User: The target is acylphosphatase: MTAHRTAHVLIHGRVQGVSFRAWTQHQAQLHGLKGWVRNRRDGTVEAVFSGPEDLVKVMLKACHEGPGGSRVEKVEILDQGDPDHDFSSRFEIRETA

The starting nanobody, numbered sequentially, is: EVQLVESGGGLVQPGGSLRLSCAASGFTLSRRGMSWVRQAPGKGLEWIGRISVDGTTYYNPSLKSLVTISRDNSKNTLYLQMNSLRAEDTATYYCARHKFGYSPEFAIWGQGTTVTVSS

This is the structural model for those sequences.
Amino acid sequence: MTAHRTAHVLIHGRVQGVSFRAWTQHQAQLHGLKGWVRNRRDGTVEAVFSGPEDLVKVMLKACHEGPGGSRVEKVEILDQGDPDHDFSSRFEIRETA
Amino acid sequence: EVQLVESGGGLVQPGGSLRLSCAASGFTLSRRGMSWVRQAPGKGLEWIGRISVDGTTYYNPSLKSLVTISRDNSKNTLYLQMNSLRAEDTATYYCARHKFGYSPEFAIWGQGTTVTVSS
Repeated sequence: MTAHRTAHVLIHGRVQGVSFRAWTQHQAQLHGLKGWVRNRRDGTVEAVFSGPEDLVKVMLKACHEGPGGSRVEKVEILDQGDPDHDFSSRFEIRETA
Repeated sequence: EVQLVESGGGLVQPGGSLRLSCAASGFTLSRRGMSWVRQAPGKGLEWIGRISVDGTTYYNPSLKSLVTISRDNSKNTLYLQMNSLRAEDTATYYCARHKFGYSPEFAIWGQGTTVTVSS
């Protein structure tokens, strides 16, 4: 496996109220990724995925599809690279911000 | 060391235009999400907009028609173009690198450049 990478994204579209956060947590856990997901009051879903680079890429590709009932218009990469801090051992759902 | 240095502020008349610059050193600007933020005298911070790693820009809806964010990767420099300036746009303007893993939080700030809009 190559180096770990962290991606910080905003997911745009019809992505709230469609179980996006629960779907994201499940997918990230299946790939062994750390990080978190939350709704934003601007209507986006915000997420951070941290782990092996190839698995982070798989997760980002999955986010372009999203769960049934969603319509993802864009996965915006806000930031990527080595994180300034460690994430918890579990992929979390955080409160709406 | 990581630094952000804003420049281009000054006195401008109402209705005028100004372009602010933010020179980055110690990191590659185009690989990080960046924002412009301002603080008017005696007021809190107001987010202006961002440019994401992929180059997409997003703006505070109240300022969207007045501002444009761009960058020049060859100069490692971020820009804020402001048009149709009004007295209420008087503020100190900062560029900021996002706190990785959080939004809209910032970990690295420039020292700011002051814009005064007055006749």

Advisor: Every structure and binding outcome here is computed rather than measured.

User: The first trial puts methionine in place of the binder's Asp54 and glutamine in place of its Tyr102. A help, a hindrance, or neither?

Advisor: A predicted hindrance, so the start remains the running best. Asp54 forms a salt bridge with target Lys74, and Tyr102 rests against target His85. The variant has no reliable pose, and either loss could matter.

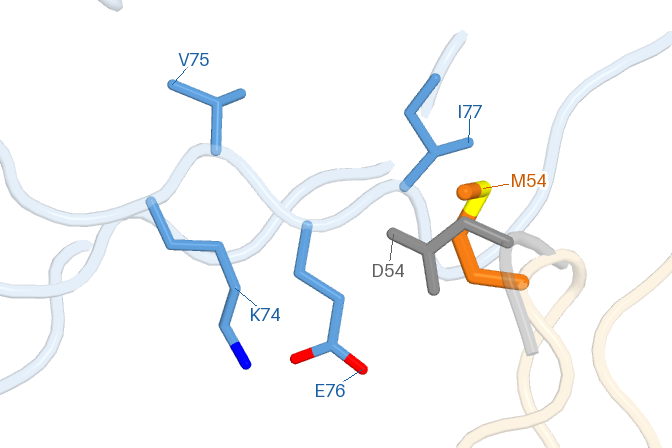
Methionine (orange) in place of Asp54 (gray), with target Lys74 and Glu76 (blue). Only one of the repeated predictions is pictured each time, with dashes for its possible hydrogen bonds; the text follows the consensus of the predictions, so the two can differ.

User: Is leucine in place of both Arg50 and Tyr58 enhancing, neutral, or detrimental?

Advisor: Detrimental to predicted affinity. Arg50 pairs with target Glu76 and touches Leu78, while Tyr58 lies against target His12 and Glu76. Leucine supplies neither charge nor ring, but the variant's placement is too uncertain to show what matters.

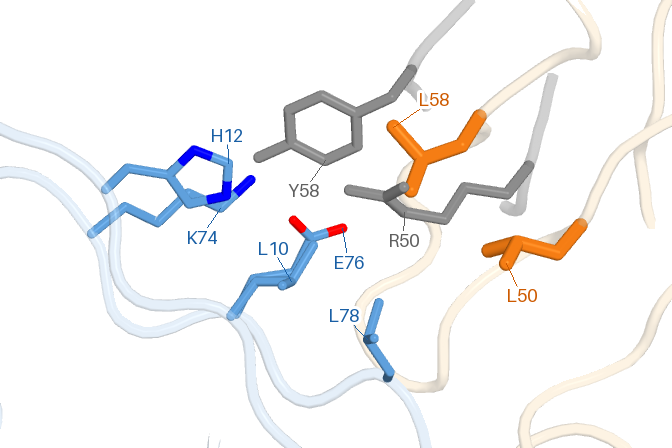
Leucines in place of Arg50 and Tyr58, with target His12, Glu76 and Leu78.

User: Give me a call on isoleucine in place of Ser103: keep, cut, or indifferent?

Advisor: Keep; predicted binding improves. Serine makes backbone hydrogen bonds with target Arg38 and Arg40, whereas isoleucine nestles against Leu10, Arg40 and Leu78, probably covering a greasy patch. Elsewhere, binder Arg32 gains a hydrogen bond to target Gln80's backbone and Phe100 reaches target Ala7, though Tyr102 eases away from target His85.

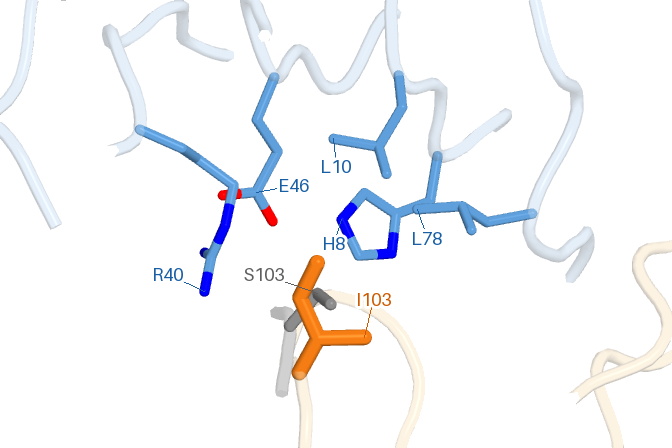
Isoleucine in place of Ser103, with target Leu10, Arg40 and Leu78.

User: Would you expect methionine in place of Val53 to destabilise the complex?

Advisor: Yes, the predicted loss is large, so valine stays. Its backbone hydrogen-bonds to that of target Ile77, and it sits against Ile77, Asp79 and Gln80. Methionine yields no dependable pose; its longer side chain may prevent that close approach.

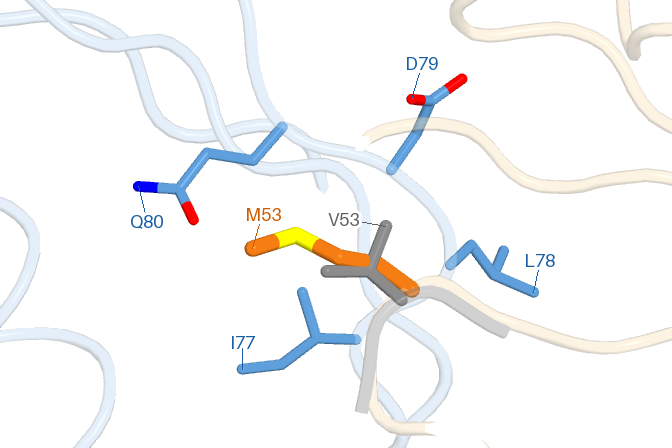
Methionine in place of Val53, with target Ile77, Asp79 and Gln80.

User: If proline in place of Ile103 were the only difference from the running best, would binding remain the same?

Advisor: No, it is predicted to decrease. Proline only grazes target Arg40 and gives up Leu10 and Leu78, apparently leaving the patch uncovered. Binder Phe100 also loses touch with target Gly81.

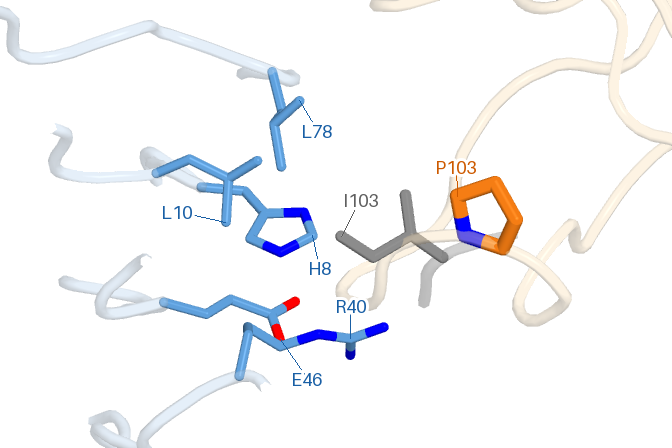
Proline in place of Ile103, with target Leu10, Arg40 and Leu78.

User: Do asparagine in place of Ser52 and leucine in place of Phe100 tighten or loosen the modelled complex?

Advisor: They loosen it greatly in the model. Ser52 hydrogen-bonds to target Glu76, and Phe100 spreads across target Thr6 to His8, Val48, Asp79 to Gly81 and Pro83. The variant cannot be placed reliably, and neither substitution can be blamed alone.

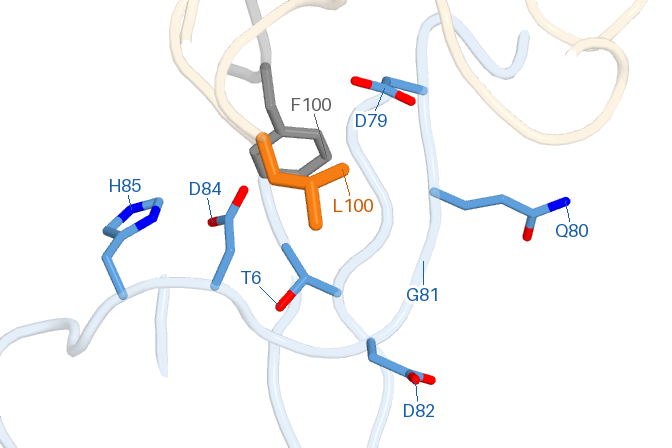
Leucine in place of Phe100, with target Thr6, Asp79, Gln80 and Gly81.

User: What is your verdict on tryptophan in place of Ser52 with threonine in place of Phe100?

Advisor: A major predicted hindrance, with no trustworthy pose. Tryptophan may crowd target Glu76 where serine fits, and threonine may be too small for the surface phenylalanine covers.

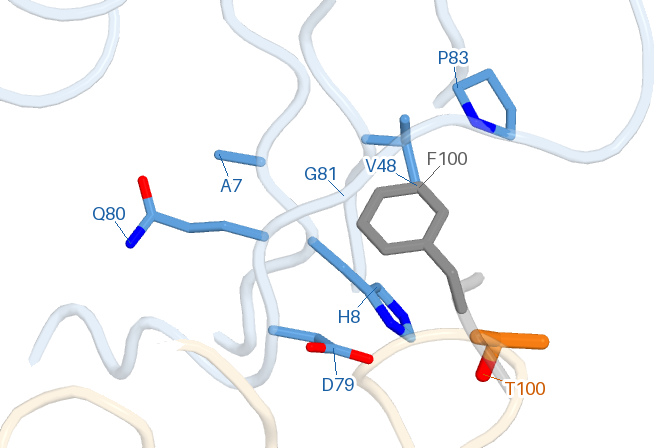
Threonine in place of Phe100, laid onto the earlier design's pose, with target His8, Val48 and Asp79.

User: How would you classify alanine in place of Val53 with serine in place of Tyr102?

Advisor: Enhancing for predicted affinity, and both carry forward. Alanine gives up contact with target Gln80 but keeps the backbone bond to Ile77 and adds one to Leu78, suggesting that a smaller side chain lets the backbones meet more closely. Position 102 only brushes the target either way. Binder Arg31 takes over Arg32's bond to target Gln80, while Arg32 reaches target Gly81 and Asp54 meets target Glu76. The credit belongs to the pair.

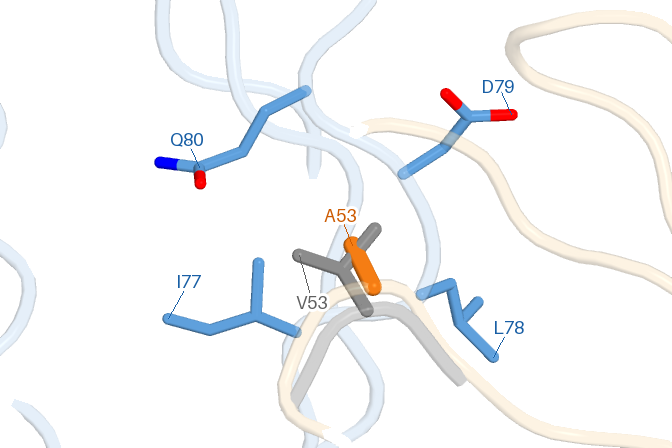
Alanine in place of Val53, with target Ile77, Leu78 and Asp79.

User: Keep or cut isoleucine in place of Asp54 with histidine in place of Phe100?

Advisor: Cut; predicted binding worsens sharply, and no clear pose emerges. Isoleucine cannot reproduce Asp54's salt bridge to target Lys74 or its side-chain hydrogen bond to Ile77's backbone. Histidine, more polar than phenylalanine, may also suit the surface around target Val48 poorly.

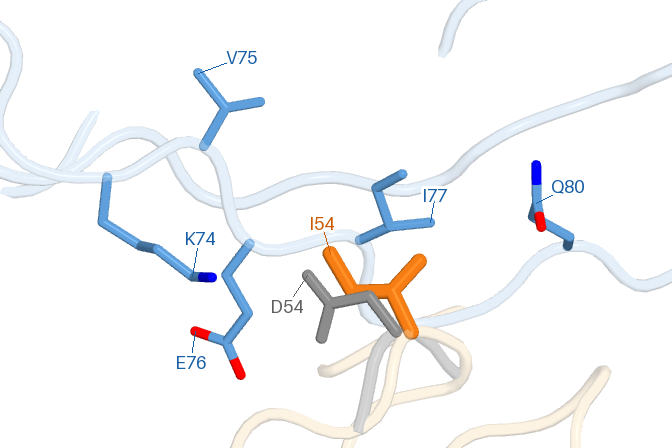
Isoleucine in place of Asp54, laid onto the earlier design's pose, with target Lys74, Glu76 and Ile77.

User: Would valine in place of Thr56 destabilise the complex?

Advisor: Yes, that is the prediction. Valine has a similar shape and still touches target Lys74, but loses the hydrogen bond to it and the contact with Glu76, which suggests that threonine's hydroxyl matters. Binder Arg31, Arg32 and Ala53 also lose contacts.

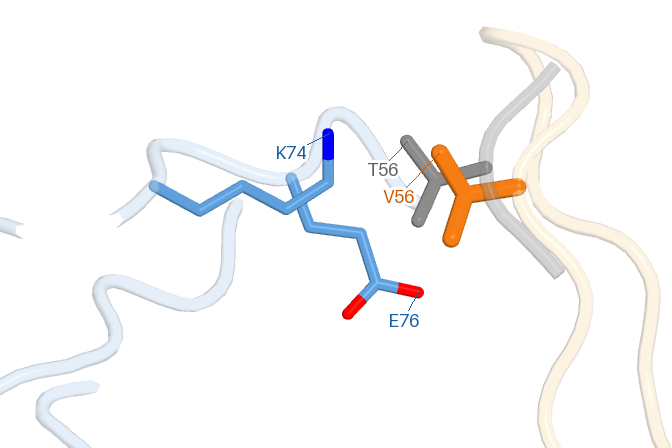
Valine in place of Thr56, with target Lys74 and Glu76.

User: With asparagine in place of Ile103 as the only difference, would binding stay the same?

Advisor: No, it is expected to fall. Asparagine finds no lasting contact where isoleucine meets target Leu10, Arg40 and Leu78, consistent with a preference for hydrophobic bulk. Binder Arg50 also leaves target Leu78, and Gly101 loses a backbone hydrogen bond to target His8.

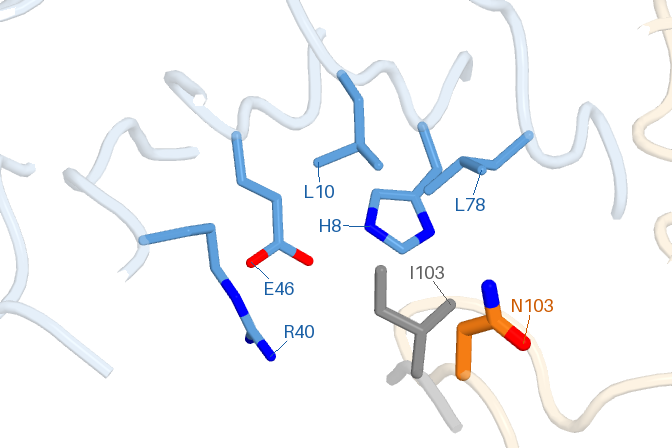
Asparagine in place of Ile103, with target Leu10, Arg40 and Leu78.

User: Do serine in place of Tyr58 and threonine in place of Pro104 tighten or loosen the complex?

Advisor: They tighten the modelled complex and join the running best. The contacts do not explain why. Tyrosine hydrogen-bonds to target His12 and lies against it and Glu76, whereas serine merely skims Glu76. Neither residue at 104 steadily touches the target, and binder Gly101 loses its bond to target His8.

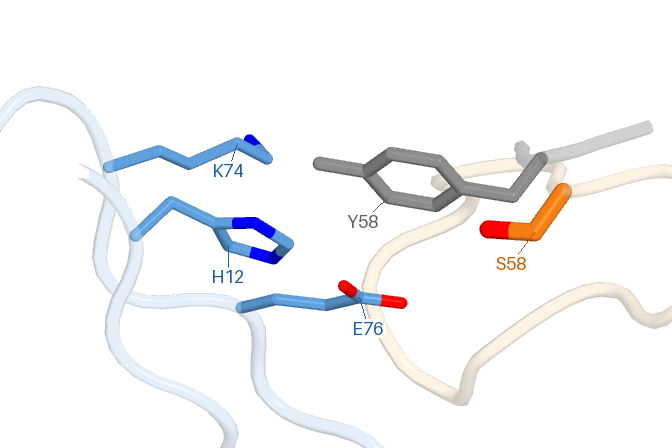
Serine in place of Tyr58, with target His12 and Glu76.

User: Is glutamate in place of Thr56 with serine in place of Lys99 a help or a hindrance?

Advisor: A hindrance in the prediction. Glutamate trades threonine's hydrogen bond to target Lys74 for a salt bridge, but brings negative charge beside target Glu76, which may offset it. Ser99 just brushes target Asp79, where lysine has no steady contact; removing a positive charge near this acidic surface could also cost something.

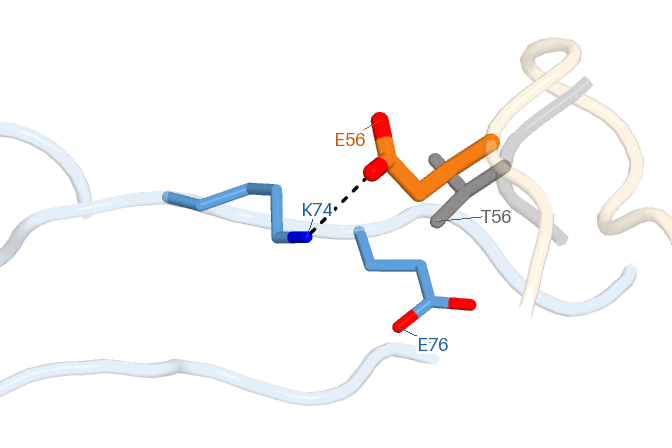
Glutamate in place of Thr56, with target Lys74 and Glu76.

User: Classify asparagine in place of Thr56 with tyrosine in place of Phe100.

Advisor: Strongly detrimental to computed affinity. Asparagine preserves threonine's contacts with target Lys74 and Glu76. Tyrosine picks up target Pro83 but loses Ala7, His8, Val48 and Gln80. Its hydroxyl may displace the ring, though this trial does not isolate that effect.

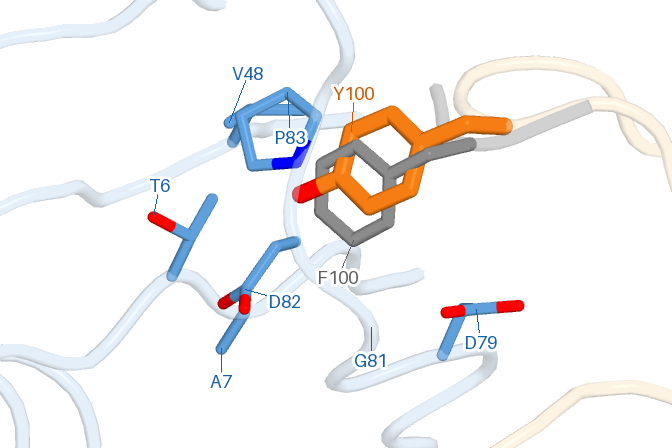
Tyrosine in place of Phe100, with target Thr6, Asp79, Gly81 and Pro83.

User: What is your call on leucine in place of both Gly33 and Phe100?

Advisor: Keep both; predicted binding improves. Glycine offers a backbone hydrogen bond to target Leu78, while Leu33 presses against target Leu78 and Asp79 and makes a backbone hydrogen bond with Asp79. Leu100 holds target Thr6 and Asp79 to Gly81 but releases Ala7, His8 and Val48.

There are other apparent costs: binder Arg50 loses target Glu76 and Leu78, Ala53 loses target Asp79, and Arg31 nears the like charge of target Arg5. The new packing at 33 may outweigh these, but neither leucine is tried alone.

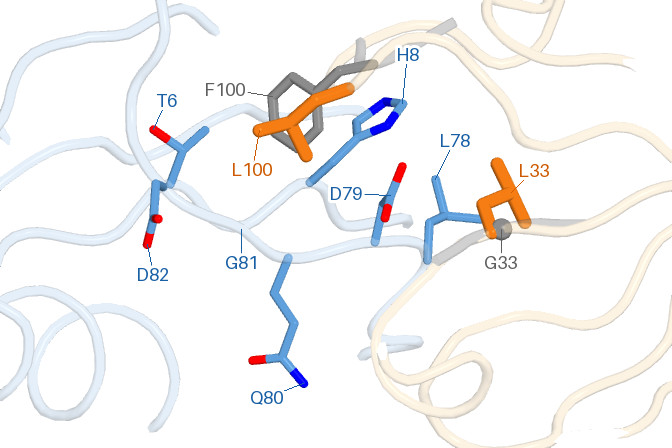
Leucines in place of Gly33 and Phe100, with target Thr6, Leu78 and Asp79.

User: Would you expect lysine in place of Ser52 with isoleucine in place of Leu100 to destabilise the complex?

Advisor: Yes, severely, according to the model. Lysine makes a salt bridge with target Glu76, and isoleucine keeps leucine's partners while adding target Asp84. However, binder Asp54 and Thr56 lose their packing against Glu76, and Thr56 loses its hydrogen bond to target Lys74. The long lysine may be displacing its neighbours.

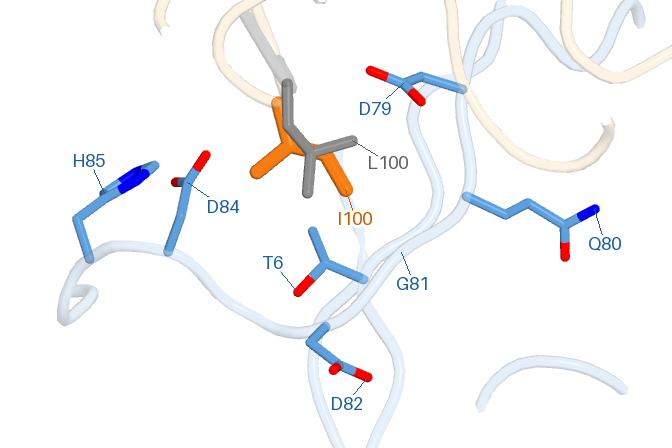
Isoleucine in place of Leu100, with target Thr6, Asp79 and Asp84.

User: If only tyrosine in place of Leu33 differed from the running best, would binding hold steady?

Advisor: No, predicted binding decreases, so leucine stays. Tyrosine keeps the same contacts with target Leu78 and Asp79, and binder Ile103 even gains target Glu46, so the contacts leave this loss unexplained.

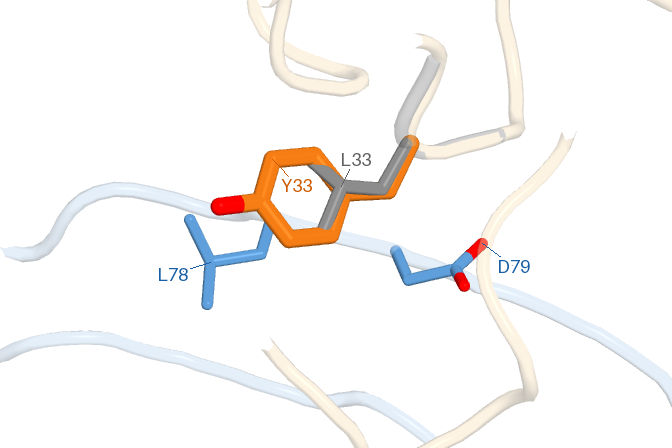
Tyrosine in place of Leu33, with target Leu78 and Asp79.

User: Which design is best overall?

Advisor: The one carrying Leu33, Ala53, Ser58, Leu100, Ser102, Ile103 and Thr104, predicted to bind far better than the start: EVQLVESGGGLVQPGGSLRLSCAASGFTLSRRLMSWVRQAPGKGLEWIGRISADGTTSYNPSLKSLVTISRDNSKNTLYLQMNSLRAEDTATYYCARHKLGSITEFAIWGQGTTVTVSS

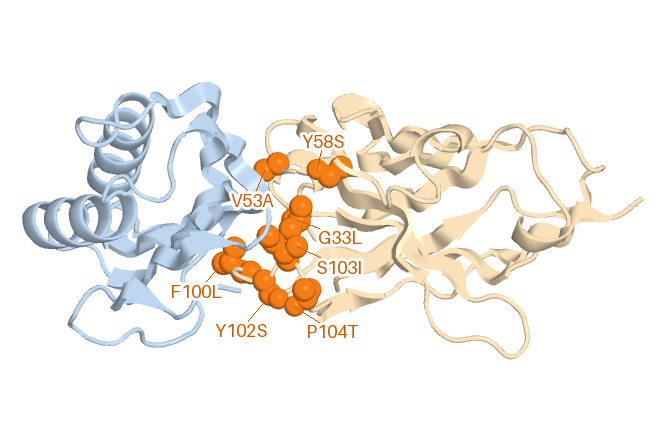
The final complex, with the target pale blue, the binder pale orange and side chains that differ from the start as orange spheres.

User: What does this target want from a binder?

Advisor: The predictions favor a close fit along the target strand from Lys74 to Gly81. In the binder's CDR2, that means small Ser52 hydrogen-bonding to target Glu76, Ala53 and Asp54 bonding to the strand's backbone, and Thr56 offering a hydroxyl to target Lys74. In CDR1, Arg32 pairs with target Asp79.

They also favor hydrophobic side chains around those polar contacts: Leu33 against target Leu78 and Asp79, leucine or phenylalanine at 100 against target Thr6 and Asp79 to Gly81, and, with the clearest support, Ile103 over target Leu10, Arg40 and Leu78.

Single substitutions argue against methionine at binder position 53, valine at 56, tyrosine at 33, and proline or small polar residues at 103. Paired substitutions suggest, less firmly, avoiding larger residues at 52, hydrophobic ones at 54 and polar ones at 100. A new salt bridge is no guarantee of better predicted binding.